# Interface edits in a minibinder against a Lachnospiraceae polysaccharide deacetylase

The target was a polysaccharide deacetylase from Lachnospiraceae.

Target sequence: MNYQKAITFSYDDGIESDRKLVEIFNRYDMKCTFNLNTGIQSRESHFDIEGKEIYRMDQETIGDLYQGHEIAVHGLTHCAPVDLSEEQMDQEYQTDIDNIVRIYGQRPVGMAYAYGAYDEAAVDYLLRHGIRYGRTVEATHGFAVPEKPILLKATCHHDDEQLFELAQKFIDVEPAPGEKLLFYIWGHSYEYYVKDNWDRLEQLCRMFEGQDDIFRGTNRECLEMFGAI

Starting binder sequence: GLDIDAPGYEKAAQAFTLFARLRDEGHGEAARRLADAIQESYVTGDHEENADLFEEVVEDFSDSLTDDEIEFLEVIAEELRRRRPGL

Here is the predicted structure of the unmutated complex.
């Protein structure tokens, strides 16, 4: 079946709250791409958000949590890919790629830019090293599949005030012949944890139940299906 | 723009917009110091030391920063210090 509409999710940092995020996505048959920092995947990596302590999961406790989803690059140690030498990019990005292959058995073709930061040298490096798409942090509030997949902008962050309005618009839109539309949401699972608003995600997922004309895929699956990568 | 009330993911992105401006205008050391401070605040729990890094960027490079940028960085540092338990 050739879909003209797809929904996909992108979540960063390998956080303990990803366990609940995955449970919800699996319950609603949604697919997500998880952008990971394999060099700091432990509870020693933690920080405070609005008085709540946020932890990355210990690598040895992850097991098959992400099975059925895509694993993508986020940098070995969450270092911004700006002003880095070739050697520093090897240490930060090639190592993260190699770790993902070793740990998860997937060769990543995607990434998300730490802090939304990049320069021309980093983009060129990533392309030369097998990365075919990369997500930034800007919202388009639209559904066009971007022409430059190495610098993808999502439709919006999951906390966007327009989230449900955009979701309904996406469900209702009738694409023109040959038109391809992507509803692309990103965020961090700790944002649901901090706000204690997991019902927001469930509400979004319920809107897509029974929408048989909308493909549910990982970032890679959606981008490949639409010929963007 | 810099928004002192923004959520963390927006503040991080705004801080790297400031990084890019500093780098592009020839303030490379200030940019590097800012990038280091942002990275430390997301990968360690040493909130007092992380706050010091942002304050040092302001102290050492104020001539390269606008008043709004100074306020933005000082708000980040103060938020980091408030997380530290009392002695």
């Amino acid at each position: 079946m050739n879909y003209q509409k797809a929904i996909t999710f992108s979540y960063d940092d390998g956080i303990e709250s990803d366990r609940k995020l995955v449970e919800i996505f699996n319950r609603y048959d949604m697919k997500c791409t998880f952008n990971l920092n394999t060099g700091i995947q432990s509870r020693e990596s933690h920080f405070d958000i609005e008085g709540k302590e946020i932890y990355r999961m210990d690598q040895e406790t992850i097991g098959d949590l992400y099975q059925g989803h895509e694993i993508a690059v986020h940098g070995l140690t969450h270092c911004a890919p700006v002003d880095l030498s070739e050697e520093q990019m090897d240490q930060e990005y090639q190592t993260d790629i190699d770790n993902i292959v070793r740990i998860y058995g997937q060769r990543p073709v995607g990434m998300a830019y730490a802090y939304g930061a990049y320069d021309e040298a980093a983009v060129d490096y990533l392309l030369r090293h097998g990365i075919r798409y990369g997500r930034t942090v800007e919202a388009t509030h639209g559904f066009a599949v971007p022409e430059k997949p190495i610098l993808l902008k999502a439709t919006c962050h999951h906390d966007d005030e327009q989230l449900f309005e955009l979701a309904q618009k996406f469900i209702d839109v009738e694409p023109a012949p040959g038109e391809k539309l992507l509803f692309y949401i990103w965020g961090h699972s700790y944002e649901y944890y901090v706000k204690d608003n997991w019902d927001r995600l469930e509400q979004l997922c319920r809107m897509f139940e029974g929408q048989d004309d909308i493909f549910r895929g990982t970032n890679r699956e959606c981008l490949e299906m639409f010929g963007a990568i | 723009g810099l928004d002192i009330d923004a959520p963390g993911y927006e503040k991080a992105a705004q801080a790297f917009t400031l990084f890019a401006r500093l780098r592009d205008e020839g303030h490379g050391e200030a940019a590097r110091r800012l990038a280091d401070a942002i990275q430390e605040s997301y990968v360690t729990g040493d909130h007092e030391e992380n706050a010091d890094l942002f304050e040092e960027v302001v102290e050492d490079f104020s001539d390269s920063l606008t008043d709004d940028e100074i306020e933005f960085l000082e708000v980040i540092a103060e938020e980091l210090r408030r997380r530290r338990p009392g002695l």

Every structure and outcome here reflects a computed view of the interface, not a laboratory measurement.

## Helix 1 at the target's His157 and Trp186

The Y9P design was probably a far worse binder than the starting sequence, which served as the initial template (the best design so far). In binder helix 1, Tyr9 had hydrogen-bonded to the target's His157 and rested against His157, Trp186 and His188. With proline, the binder could not be placed reliably, perhaps because proline both removes the aromatic ring and disrupts helices.

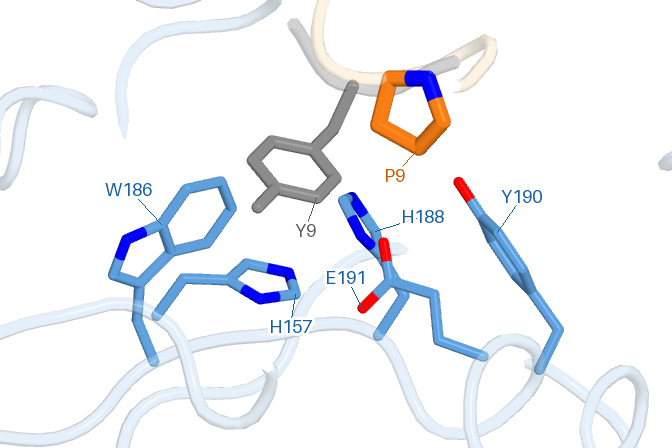
Y9P laid onto the earlier design's pose, with the old side chain in gray, the new one in orange and target residues including His157, Trp186 and His188 in blue. Only one of the repeated predictions is pictured each time, with dashes for its possible hydrogen bonds; the text follows the consensus of the predictions, so the two can differ.

Y9H had little effect on predicted binding. Histidine exchanged the tyrosine's contacts for a hydrogen bond to the target's Glu191, and the binder shifted: its Ala12 left target Tyr115, while its Gln39 gained contacts with target Thr77 and His78. These changes may have balanced out, and the template kept Tyr9.

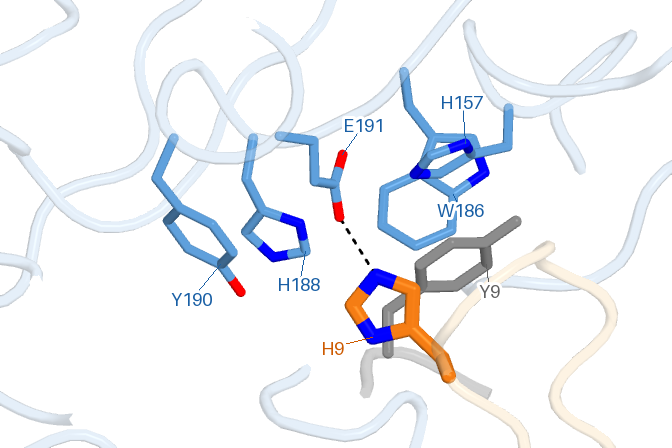
Y9H beside the target's His157, Trp186, His188 and Glu191.

The Y9E design was predicted to bind far less strongly than the template. No dependable binding arrangement emerged to replace the tyrosine's contacts. A negative charge plausibly suits a site beside the target's Trp186 and acidic Glu191 much less than an aromatic ring does.

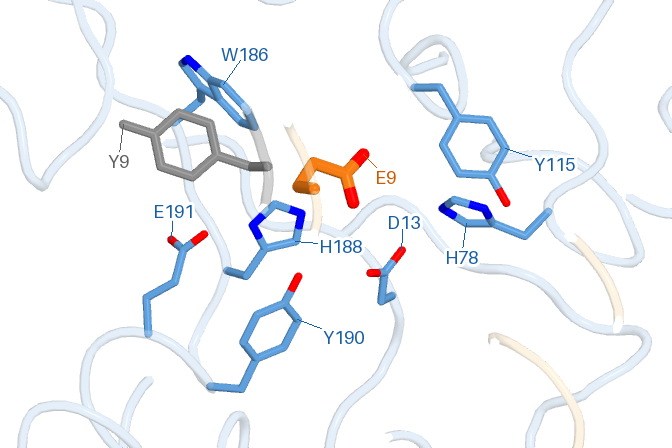
Y9E with target residues including Trp186, His188, Tyr190 and Glu191.

## The C-terminal loop at the target's Glu50

For the design combining R83G and G86H, predicted affinity rose sharply. Binder Arg83 had lain against target Asp48 and hydrogen-bonded to its backbone, whereas Gly83 formed a backbone-to-backbone hydrogen bond with target Glu50. Binder position 86, previously without a lasting contact, now grazed the target's Tyr190 and Glu191, while binder Gln39 lost contact with target Cys79. Glycine's flexibility may have let the backbones pair, but neither edit was tested alone. This design became the template.

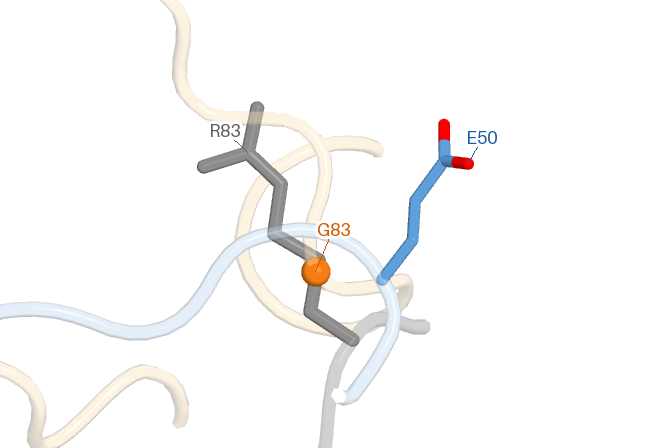
R83G beside the target's Glu50, with the old binder laid onto the new pose.

## Helices 1 and 2 against the target's loops

The form carrying Y9Q and Y42E was modelled as gripping the target far less tightly. In the template, binder Tyr9 lay against target His157 and Trp186, and Tyr42 of binder helix 2 against target His78 and Tyr115. Replacing both rings with flexible polar side chains left the binder's placement uncertain, and the two effects could not be separated.

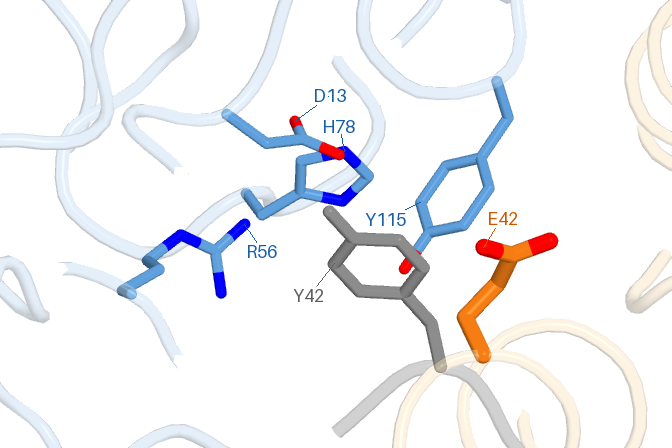
Y42E among the target's Asp13, Arg56, His78 and Tyr115.

A35K gave what was probably a better binder. Ala35 in binder helix 2 had made no consistent contact, but lysine reached the backbone of target Val82 and hydrogen-bonded to it. Binder Arg23 also gained a salt bridge with target Asp83. A long hydrogen-bond donor appeared to suit this target loop, and A35K joined the template.

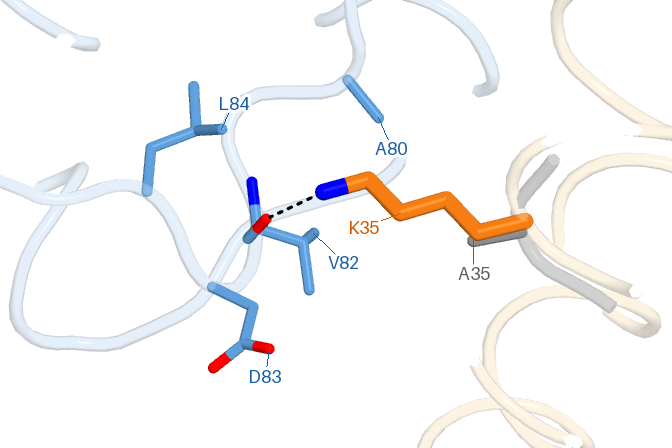
A35K beside the target's Ala80, Val82, Asp83 and Leu84.

F16W together with Q39W greatly weakened predicted binding. In binder helix 1, Trp16 kept phenylalanine's contacts with target Ala80 and Ala117 but traded Tyr115 for Val82. Binder Gln39 had touched target Cys79 and Tyr115 and hydrogen-bonded to the Ala80 backbone, whereas Trp39 held no stable contact. Binder Ile38 also lost Tyr115. The larger rings may have disturbed this close fit, although binder Lys35 gained a salt bridge to target Asp83 and binder Leu87 reached Tyr115.

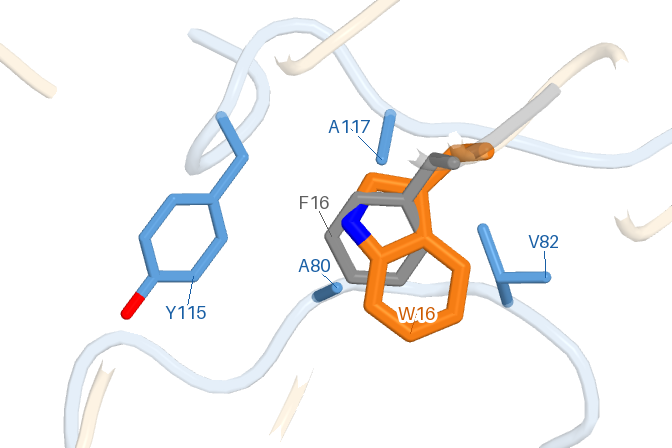
F16W with the target's Ala80, Val82, Tyr115 and Ala117.

## Helix 3 and the C-terminal loop

The S64E design was expected to bind about as strongly as the template. Neither serine nor glutamate at this position in binder helix 3 engaged the target consistently, which likely explains the tolerance. Elsewhere, binder Tyr42 gained contact with target Arg56, and binder Leu87 left target Ile49. The edit was not kept.

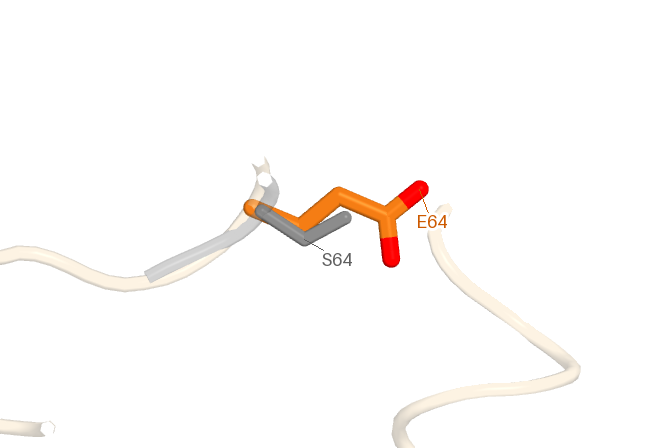
S64E, with no target residue near enough to be drawn.

For R84E, computed affinity stayed roughly level. Arg84 in the binder's loop had formed a salt bridge with target Glu50, whereas glutamate only brushed Ile49 and Glu50. Tolerance of this charge reversal suggested that the bridge contributed little. The template was unchanged.

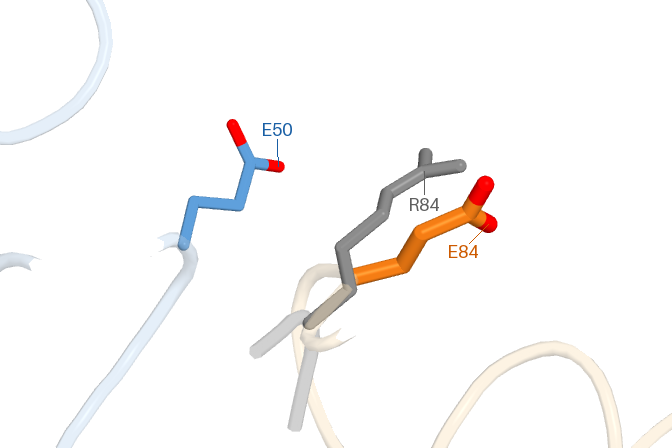
R84E beside the target's Glu50.

## Helix 1 and the target's Asp48–Ile49 strand

The form with Y9Q and F19R was predicted to hold the target less tightly. Binder Gln9 still touched target His157 and Trp186. In the same helix, Phe19 had rested on target Val82 and Asp83, and Arg19 kept Val82 while forming a salt bridge with Asp83. The new charge pair apparently did not make up for the lost aromatic surface, though neither edit could be singled out.

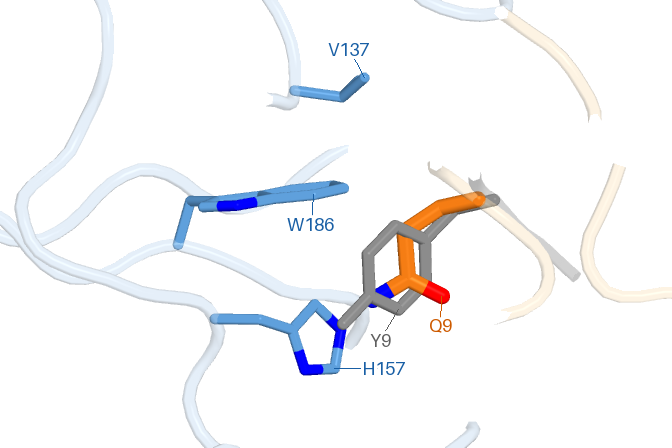
Y9Q with the target's Val137, His157 and Trp186.

Combining A12F and R84Y probably made a worse binder. Binder Phe12 met target Tyr115 as alanine had, while binder Tyr84 exchanged the salt bridge with target Glu50 for contact with Ile49. Binder Arg23 lost its bridge to target Asp83, and binder Pro85 left Ile49. Either edit could have been responsible.

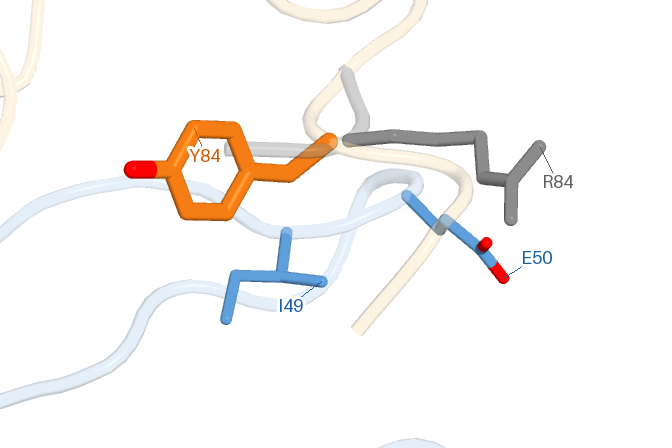
R84Y beside the target's Ile49 and Glu50.

Y9H paired with H47N weakened modelled binding. Binder His9 retained the contacts with target His157 and Trp186. In binder helix 3, His47 had hydrogen-bonded to both the side chain and backbone of target Asp48, which Asn47 scarcely reached. This made H47N the likelier cause, although Y9H alone had been neutral only on an earlier template and in a shifted pose.

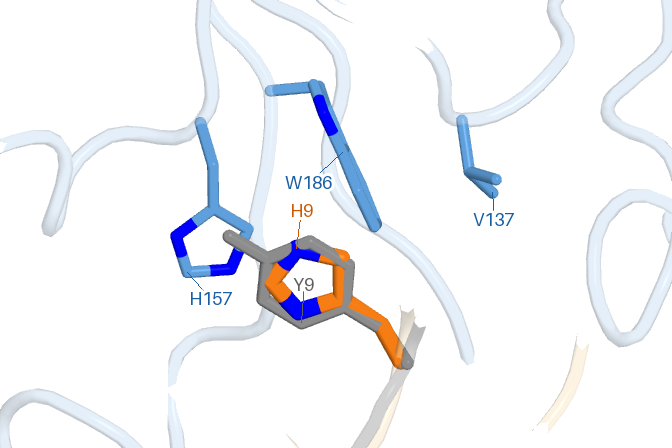
Y9H with the target's Val137, His157 and Trp186.

The Y9N design was computed to bind less strongly than the template. Asparagine kept contact with target Trp186 but lost His157, and binder Leu87 left target Ile49. The short amide probably could not span the surface that tyrosine had covered.

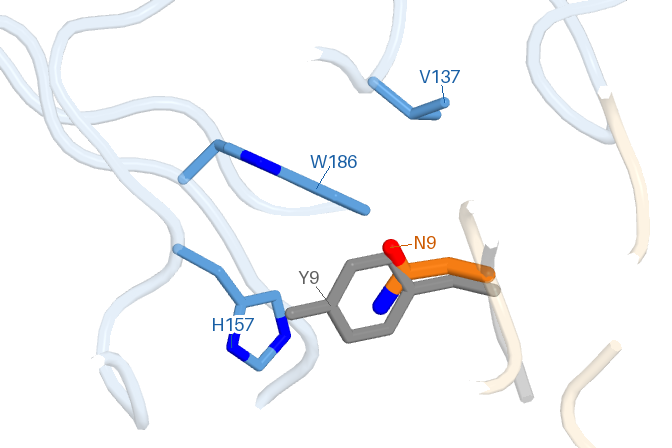
Y9N near the target's Val137, His157 and Trp186.

## The C-terminal loop at the target's Ile49

For P85L, predicted affinity rose relative to the template. Binder Pro85 had rested against target Ile49, while leucine found no regular partner. Binder Arg84 and Leu87 also lost their contacts with target Glu50 and Ile49, respectively, and binder Tyr42 gained packing against target Asp13. These contacts did not readily explain the improvement, though removing proline may have let the loop settle differently. The edit was carried into the template.

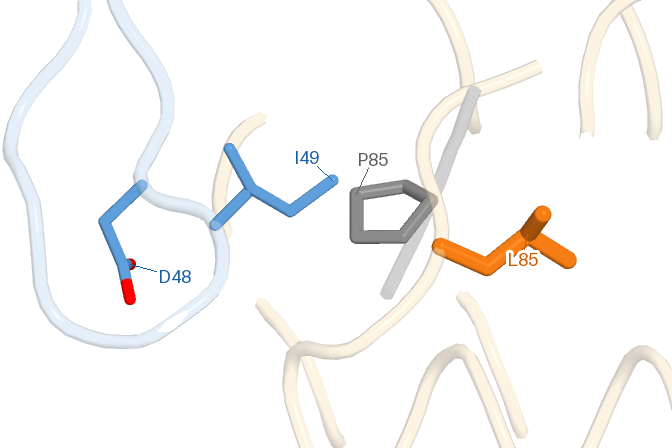
P85L near the target's Asp48 and Ile49.

## Around the target's Tyr115 and Cys79–Asp83 loop

The form bearing K35V and Q39G was expected to grip the target much less tightly. Both helix 2 side chains had hydrogen-bonded to the target's backbone, Lys35 at Val82 and Gln39 at Ala80. Valine made no lasting contact, and glycine only skimmed target Tyr115. The binder shifted, its Ala12 leaving Tyr115 and its Phe19 leaving target Val82 and Asp83. New contacts with target Phe47, Asp48 and Glu50 apparently did not compensate.

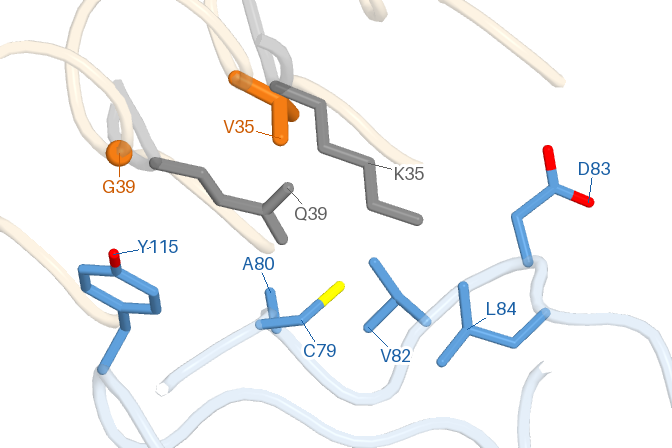
Q39G and K35V with target residues including Cys79, Ala80, Val82 and Tyr115.

The A12M design was probably a worse binder. Methionine in binder helix 1 touched target Tyr115 just as alanine had, so the contacts offered no clear cause. The position may have room for only a small side chain, which would also fit the earlier design containing A12F.

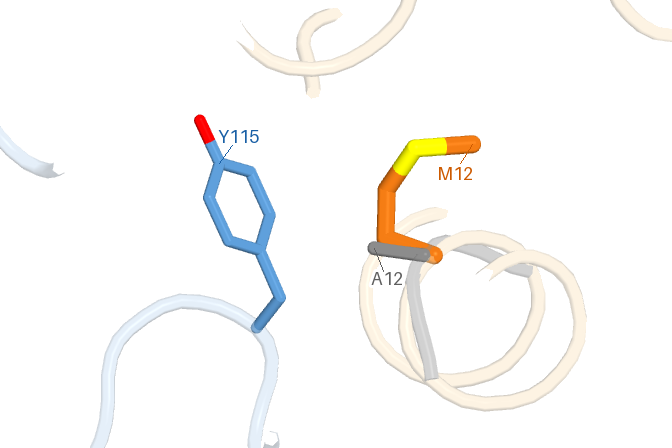
A12M beside the target's Tyr115.

G45Y combined with L87E sharply weakened predicted binding. Both binder loop positions had previously made only glancing contacts. Tyr45 now lay against target His46 and Phe47, and Glu87 hydrogen-bonded to target His78 but sat near the like-charged Asp13. Binder Tyr42 lost its packing against Asp13 and its backbone hydrogen bond to target Arg56, and binder Gln39 left target Cys79. Charge repulsion, the loss of a flexible glycine or both may have unsettled helix 2.

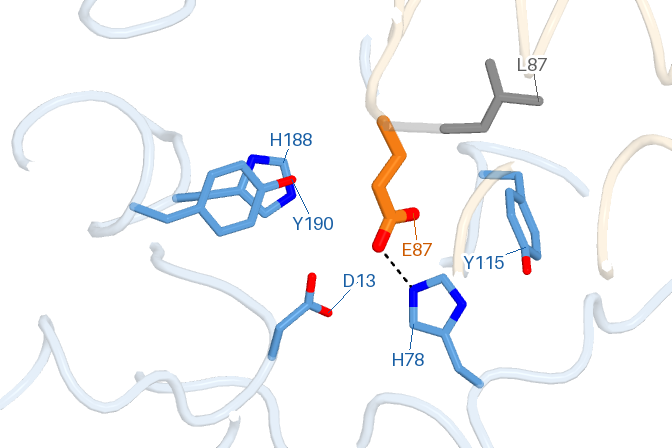
L87E with target residues including Asp13, His78 and Tyr115.

The K35Y form was modelled as gripping the target about as tightly as the template. Tyrosine replaced lysine's hydrogen bond to the backbone of target Val82 with one to that of Ala80, and lay along Cys79, Ala80 and Val82. Binder Gln39 gave up its own bond to Ala80 and bonded instead to target Thr77 and Tyr115. This seemed an even exchange, and Lys35 was retained.

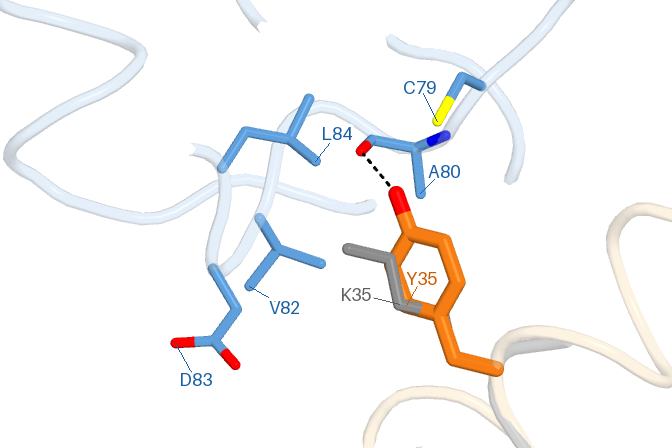
K35Y beside the target's Cys79, Ala80, Val82, Asp83 and Leu84.

## The interface as a whole

The best design carried A35K, R83G, P85L and G86H. It was predicted to bind far better than the starting sequence, and its interface was modelled with confidence.

Best binder sequence: GLDIDAPGYEKAAQAFTLFARLRDEGHGEAARRLKDAIQESYVTGDHEENADLFEEVVEDFSDSLTDDEIEFLEVIAEELRRGRLHL

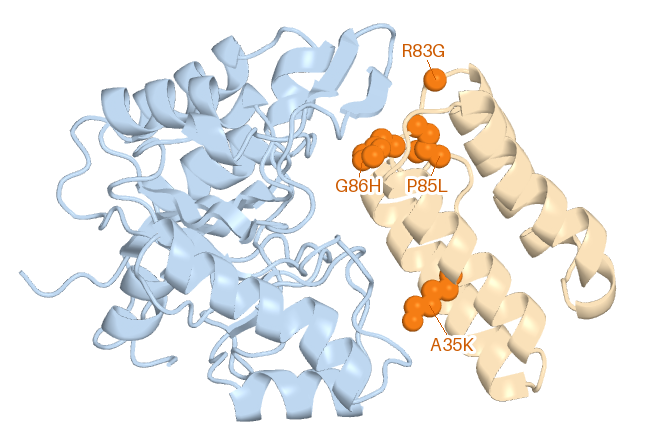
The whole final complex, with the target in pale blue, the binder in pale orange and the side chains that differ from the start as orange spheres.

The predictions favored a binder that surrounds the target's Tyr115 with a small residue at position 12, together with Phe16, Ile38, Gln39 and Tyr42. Binder Tyr42 also reached target Asp13, Arg56 and His78, and binder Phe19 covered target Val82 and Asp83. At binder position 9, facing target His157 and Trp186, they favored an aromatic ring, with histidine matching tyrosine when tested alone. Along the target's Ala80–Val82 backbone, they favored long hydrogen-bond donors: lysine or tyrosine at binder position 35 and glutamine at 39. The preferences at positions 16, 19, 39 and 42 rested on paired edits, and Ile38 was never varied.

Near the target's Phe47–Glu50 segment, the favored binder kept His47 bonded to target Asp48 and had leucine in place of proline at position 85. It also carried the jointly introduced Gly83 and His86, the first pairing with the backbone of target Glu50 and the second lying against target Phe47, Ile49 and Tyr190. Binder positions 64 and 84 tolerated glutamate.

The predictions disfavored proline, glutamate or asparagine at binder position 9 and added bulk at position 12. They also disfavored combinations that put tryptophan at 16 and 39, shortened the side chains at 35 and 39, or coupled tyrosine at 45 with an acidic residue near the target's Asp13.